The target is a rubrerythrin diiron-binding domain-containing protein from bacteria.

Target sequence: METFDVRQIVTLATKIEENGYRFYTYMAERLDNDAVKKLFAFLADEERNHRRTFEGMLAKLRDRKPVETLPTEYFEYLQTYTDSSIFQQEMSTQEMEQFADVPAALKYSIDREADSILYYHEIKNFLPDSEHRIIDTIIEEERRHYVKLSELAKTMTTS

Starting minibinder: MLPRERAYFRLRRFLENASEEELEAAYRRVERYARRTGDRELLRFLRRAERSGAPPEYFLSPAFIFFARNNYYNPRALERFLSLMR

The two are predicted to dock like this:
Amino acid sequence: METFDVRQIVTLATKIEENGYRFYTYMAERLDNDAVKKLFAFLADEERNHRRTFEGMLAKLRDRKPVETLPTEYFEYLQTYTDSSIFQQEMSTQEMEQFADVPAALKYSIDREADSILYYHEIKNFLPDSEHRIIDTIIEEERRHYVKLSELAKTMTTS
Amino acid sequence: MLPRERAYFRLRRFLENASEEELEAAYRRVERYARRTGDRELLRFLRRAERSGAPPEYFLSPAFIFFARNNYYNPRALERFLSLMR
């Protein structure tokens, strides 16, 4: 039986945010709709800030007991979820290009924000109480991102 | 709070209050549902979970999260999944 380190979960969160930053940055440059470009540039900046927040959390956790009594298989499933999901860790430019039209980019982004919210709720269960306020703040920001993206997408489905 | 968050917290309430027997029964219902509906992604997840040998209750919340990702535009599917948590 293996023990697993909660820092692995937080490391995964930094990768999620980094991948989001790359996607939003790419689409902000690639797409030609002004409202979408502006929102994606804002979201890219937000993802960078979230990545820095998780990196700060990792630094604080370095001095704590590293062991959490969860099955290693649970972490592997969270990692499988993030690797095979909308959070792909190192999406190539070619892979991102398949979403390089406004409806596809917005759909991907909405799904991504919704998935991150559930993931962060799940990992919060394993974080020390001292980190819960930070996680709750990020979740609230992701909710706002989801709403902004959803509302923009609705304005673009009019006939 | 988003609708899928509300669904997630309903799942968490069940998980925190259920007996080991109830958790195992819920897991078997999810497995049968995935087979009956032909949900290949959920079935693949569940097969990996079973090979791990870990207790089935560890898999219900990640199974829901995985299912919610694959059924984003289908709120009836999310409610159907939650109906299995009893």

Every structure described here, and every gain, loss or lack of change in binding, was computed rather than measured.

## Variant 1: F59E and F66W

In the binder's fourth helix, F59 had no steady target contact and F66 only grazed target Y81. Carrying F59E and F66W, the binder was predicted to attach far less firmly. Neither new residue engaged the target, and the binder shifted, losing contacts with target P71 and A114. The starting design remained the baseline.

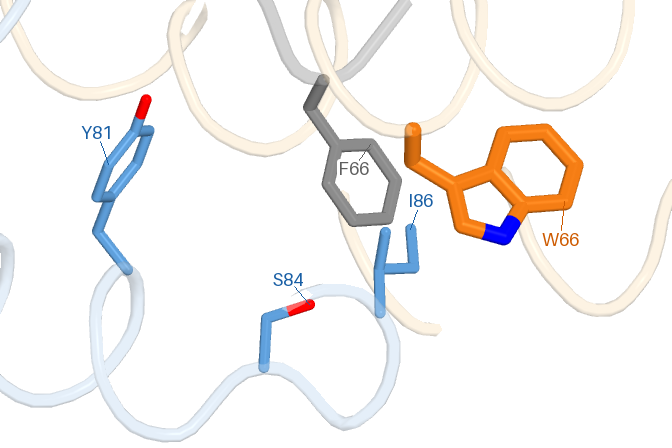
F66W near target Y81, S84 and I86, with the old side chain gray, the new one orange and target residues blue. The close-ups each come from a single predicted structure, whose polar contacts are dashed; some don't hold up in repeat predictions, and the text doesn't count them.

## Variant 2: Y8R and Y72I

Binder Y8, in the first helix, lay against target L118 and H121 and hydrogen-bonded to E122 and N125. The binder's loop residue Y72 touched target D111, A114 and Y146. With Y8R and Y72I introduced, predicted binding weakened sharply. No reliable bound arrangement emerged, and either lost tyrosine could have been responsible.

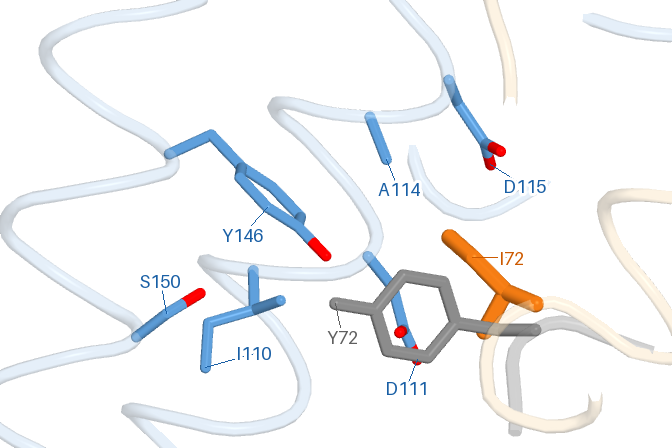
Y72I, overlaid on the earlier pose, near target D111, A114 and Y146.

## Variant 3: E5Q and F45I

Binder E5, in the first helix, formed a salt bridge with target R143 and a hydrogen bond with H121. Binder F45, in the third, rested on target Y77. Computed for E5Q with F45I: much weaker binding. The binder's placement became uncertain, perhaps because glutamine cannot form the salt bridge, or because isoleucine offers no flat ring.

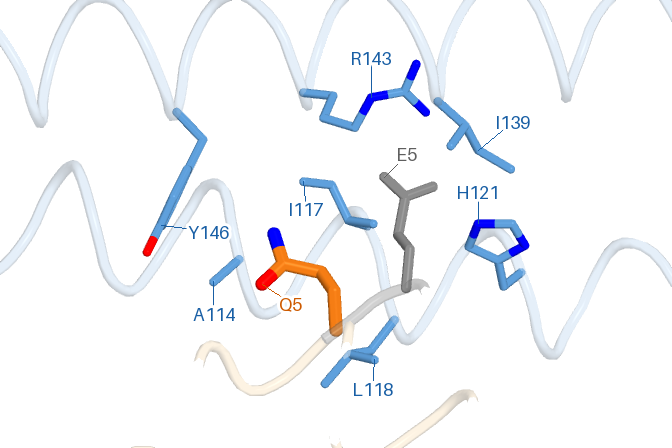
E5Q near target I117, H121 and R143.

## Variant 4: Y8F and E21D

Y8F removed the hydroxyl facing target E122 and N125, while E21D shortened a second-helix residue with no steady target contact. The pair greatly weakened the modelled interaction, leaving no dependable pose. The hydroxyl's hydrogen bonds were the likelier loss, although E21D was never tested separately.

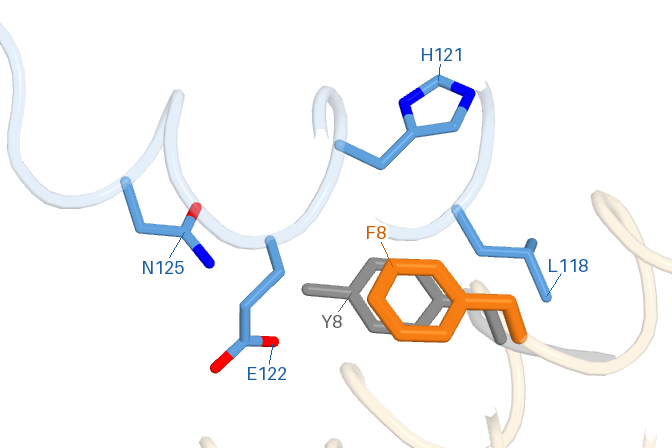
Y8F near target L118, H121, E122 and N125.

## Variant 5: L2F, E5D and A54L

In the binder's loops, L2 touched target I117 and Y146, and A54 touched P71; binder E5 paired with target R143. Introducing L2F, E5D and A54L decreased predicted affinity steeply, and the binder found no convincing position. Aspartate keeps the charge of glutamate but may have lacked its reach.

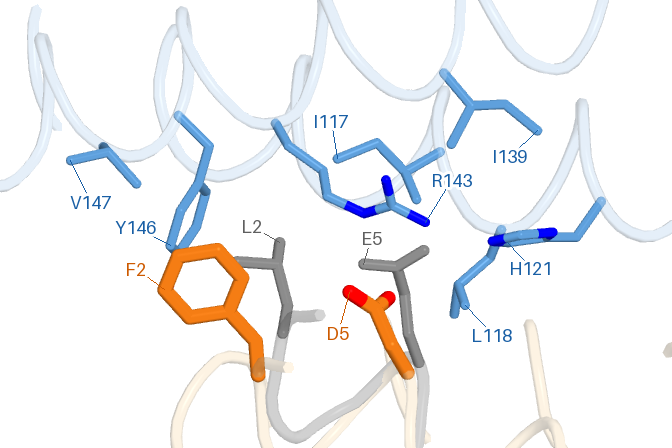
E5D and L2F, overlaid on the earlier pose, near target I117, H121, R143 and Y146.

## Variant 6: F9A, F64I and R69Q

Binder F9 leaned on target H121, and F64 had no steady partner. Binder R69, in the fourth helix, hydrogen-bonded to the backbone of target Y81 and lay beside D115. With F9A, F64I and R69Q, the computed grip was far looser than before. No trustworthy structure was available to apportion the loss.

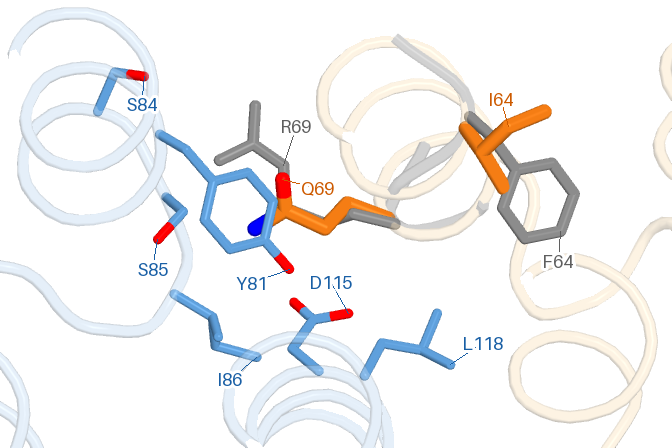
R69Q and F64I, overlaid on the earlier pose, near target Y81, D115 and L118.

## Variant 7: L2E

Binder L2 lay against target I117 and Y146. Carrying L2E alone, the binder was expected to attach less firmly. The glutamate touched target A114 and Y146 but not I117, and binder Y8 lost its hydrogen bond to target N125. A charge probably suited this largely nonpolar patch poorly.

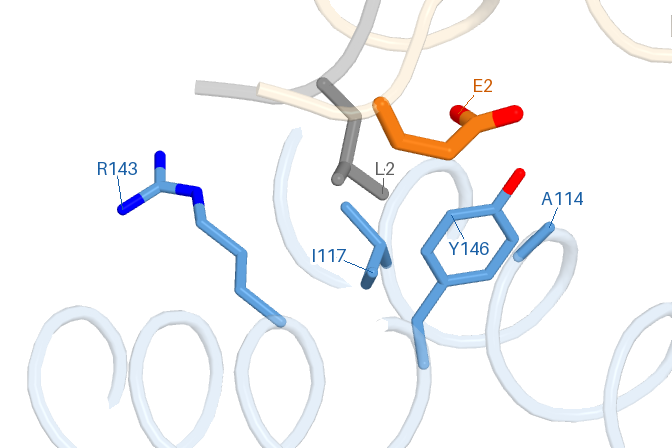
L2E near target A114, I117, R143 and Y146.

## Variant 8: F9K, S52T and A68E

Binder F9 touched target H121, S52 in the third helix touched target E73, and A68 in the fourth brushed L118. With F9K, S52T and A68E introduced, predicted binding fell markedly, and the pose could not be resolved. A new charge beside target L118 was one possible, untested cause.

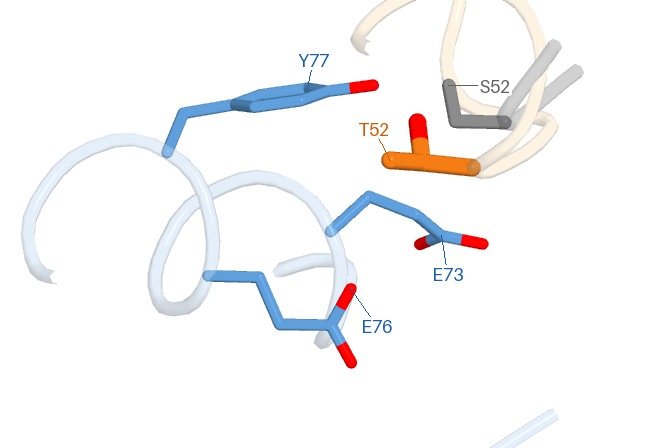
S52T, overlaid on the earlier pose, near target E73, E76 and Y77.

## Variant 9: M1L and F59E

The binder's terminal M1 just reached target R143, and F59 had no steady contact. Computed for M1L with F59E: much weaker binding, with no settled pose. The contacts did not explain this, but F59E had also been in variant 1, hinting that this phenylalanine supported the binder's shape.

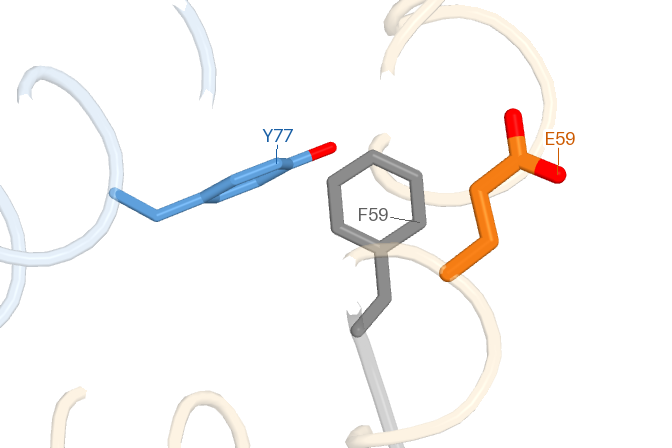
F59E near target Y77.

## Variant 10: R4Y and Y8I

In the binder's first helix, R4 touched target A114 and L118 and paired with D115, while Y8 bonded to E122 and N125. R4Y with Y8I greatly weakened the modelled interaction. Binder Y4 gave up the salt bridge but reached target I117 and the A114 backbone. Binder I8 still met target L118 and H121, without hydrogen bonds, a deficit that again pointed toward position 8. The starting design was still the baseline.

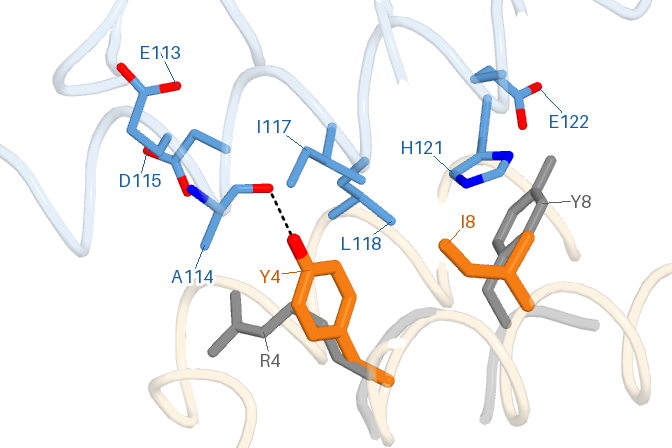
R4Y and Y8I near target A114, D115, I117, L118, H121 and E122.

## Variant 11: Y72A and Y73R

In the loop after the binder's fourth helix, Y72 touched target D111 and A114 and hydrogen-bonded to Y146, while Y73 touched target K107. Introducing Y72A and Y73R increased predicted affinity. Binder A72 scarcely met the target, but R73 formed a salt bridge with target D111, which may have outweighed the nearby positive charge of K107. Binder Y72 was evidently dispensable here, shifting suspicion in variant 2 toward Y8R. This became the baseline.

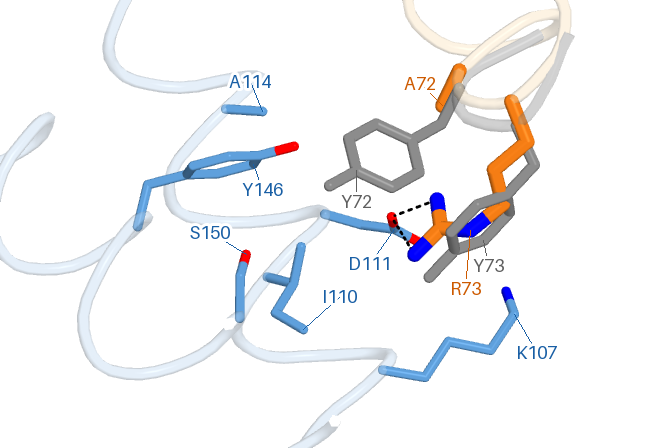
Y72A and Y73R near target K107, D111, A114 and Y146.

## Variant 12: I65M

Binder I65, in the fourth helix, sat among target Y81, L118 and E122. With I65M, the computed grip was tighter than before. Methionine kept those neighbors and reached target Y119, while binder F66 settled onto target T80 and Y81. A longer, flexible, unbranched side chain probably fitted this recess better. The replacement was carried forward.

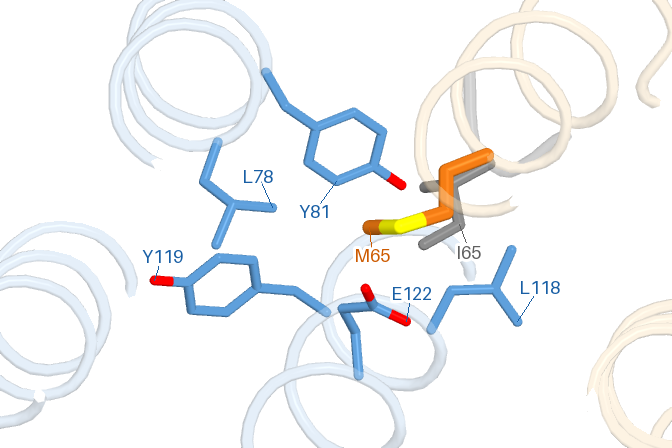
I65M near target Y81, L118, Y119 and E122.

## Variant 13: Y58R and M65F

Binder Y58, in the fourth helix, now rested on target L70, and M65 reached target Y119. Carrying Y58R and M65F, the binder was predicted to attach far less firmly. Binder R58 only skimmed target E68 and P71, and F65 gained target Y77 but lost Y119. Either the missing ring at 58 or the rigid ring at 65 may have spoiled the fit.

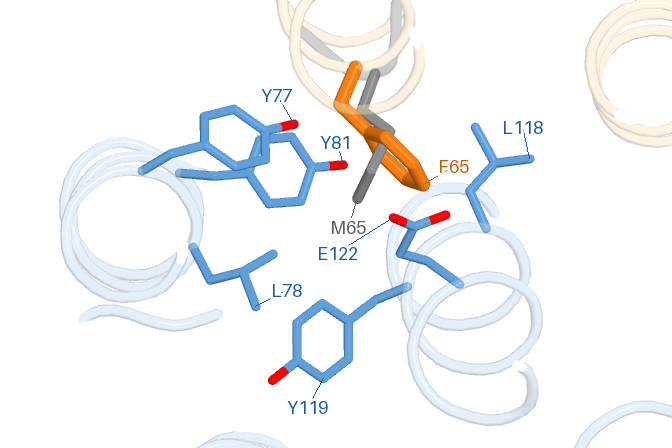
M65F near target Y77, Y81, L118 and Y119.

## Variant 14: R69F

Binder R69 now hydrogen-bonded to target S84 and the Y81 backbone and formed a salt bridge with D115. With R69F alone, predicted binding weakened sharply. Phenylalanine touched target Y81, I86 and D115 but could make none of those bonds. The site apparently needed arginine's charge and hydrogen-bond donors, consistent with the result of variant 6, which included R69Q.

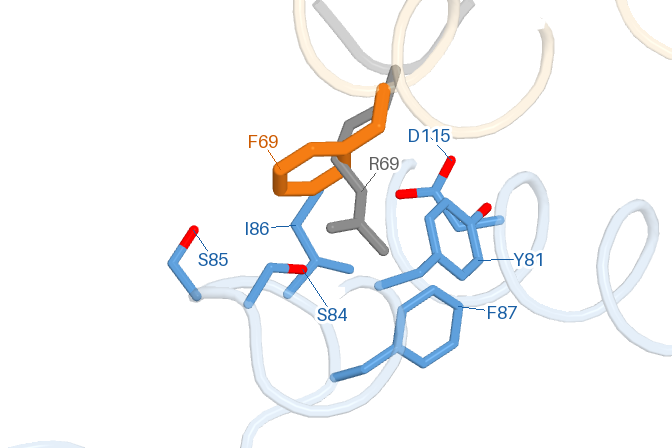
R69F near target Y81, S84, I86 and D115.

## Variant 15: R4F, F9L and P62I

Binder R4 touched target A114 and L118 and paired with D115, F9 lay on target H121, and P62, in the fourth helix, met target Y74. Computed for R4F, F9L and P62I together: tighter binding. Binder F4 spread across target A114, I117, L118 and Y146, and I62 across Y74, Y77 and L78. Binder L9 hardly touched target H121, while binder R12 gained a salt bridge to target E122.

Broader nonpolar packing probably repaid the lost bridge at position 4, though no replacement could be credited alone. That a ring was accepted there further implicated Y8I in variant 10. This became the baseline.

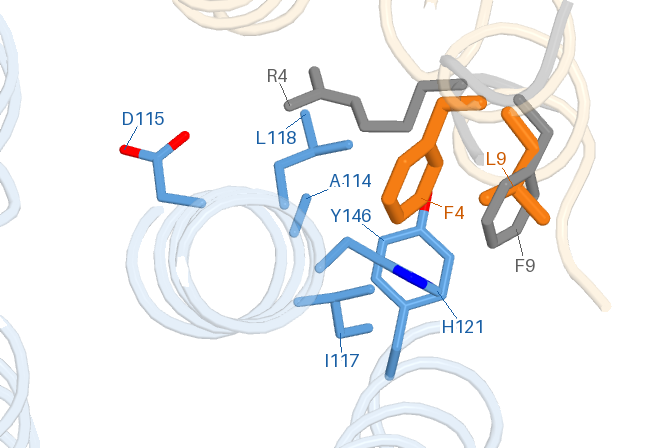
R4F and F9L near target A114, I117, L118, H121 and Y146.

## Variant 16: E5R and F59L

Binder E5 still bonded to target H121 and R143, and F59 now rested on target Y77. E5R with F59L greatly weakened the modelled interaction, and no credible complex emerged. Arginine at 5 would face the like charge of target R143, though losing the ring at 59 may also have mattered.

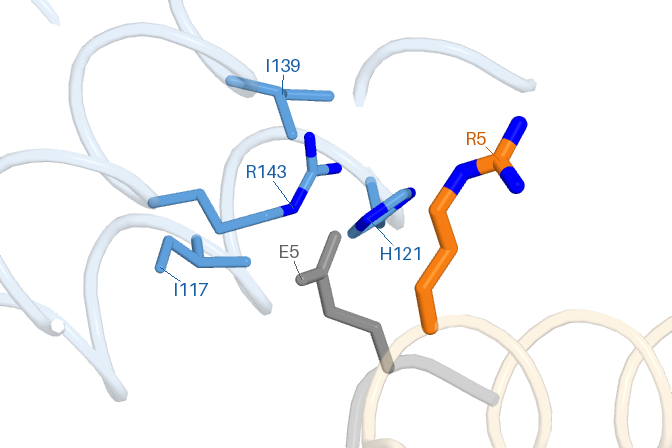
E5R, overlaid on the earlier pose, near target H121 and R143.

## Variant 17: L2F, F14W and A54L

Binder L2 now touched target R143 and Y146, A54 touched target Y77, and F14, in the first helix, had no steady partner. Introducing L2F, F14W and A54L left predicted affinity about the same. Binder F2 added target I117 and V147, L54 added P71 and E73, and W14 stayed unengaged, so extra contact brought no clear benefit. Tolerance of L2F and A54L pointed to E5D in variant 5, albeit on a different baseline. These replacements were not kept.

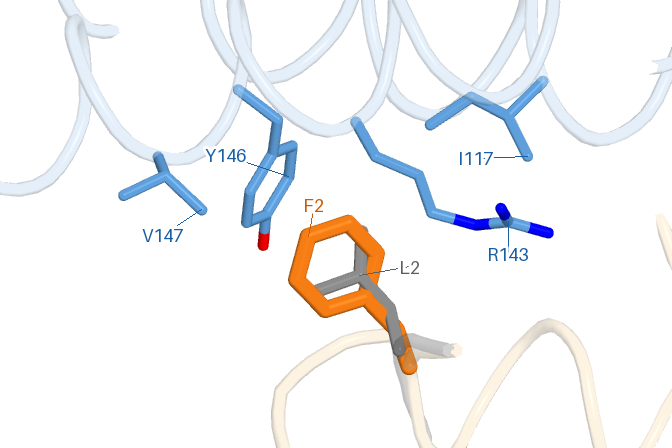
L2F near target I117, R143, Y146 and V147.

## What the target asks of a binder

The best design was variant 15, carrying R4F, F9L, P62I, I65M, Y72A and Y73R. It was predicted to bind far better than the starting design, with a confidently modelled interface.

Final sequence: MLPFERAYLRLRRFLENASEEELEAAYRRVERYARRTGDRELLRFLRRAERSGAPPEYFLSIAFMFFARNNARNPRALERFLSLMR

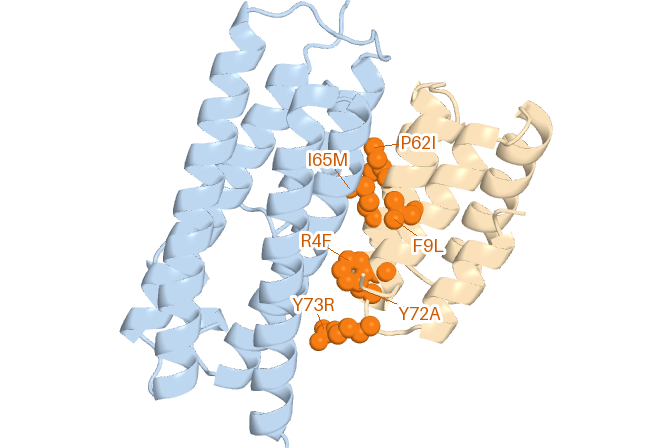
The final complex, with the target pale blue, the binder pale orange and side chains that differ from the start as orange spheres.

The predictions favored nonpolar packing in two regions. On target A114, I117, L118 and Y146, this meant phenylalanine at binder position 4, with an uncharged, hydrophobic neighbor at 2. Along target Y74, Y77, L78 and Y81, it meant isoleucine at binder position 62, flexible methionine at 65 reaching toward target Y119, and the retained rings at 45, 58, 59 and 66.

Around this packing they favored specific polar partners: binder E5 for target H121 and R143, binder Y8 for E122 and N125, binder R69 for D115, S84 and the Y81 backbone, and binder R73 for D111. The evidence was most direct at positions 2, 65 and 69, where single replacements were tested.

The predictions argued against glutamate at 2 or 59, against shortening, neutralizing or reversing the acid at 5, and against giving up the hydroxyl at 8 or the arginine at 69. Added bulk that merely touched more of the target offered no computed advantage.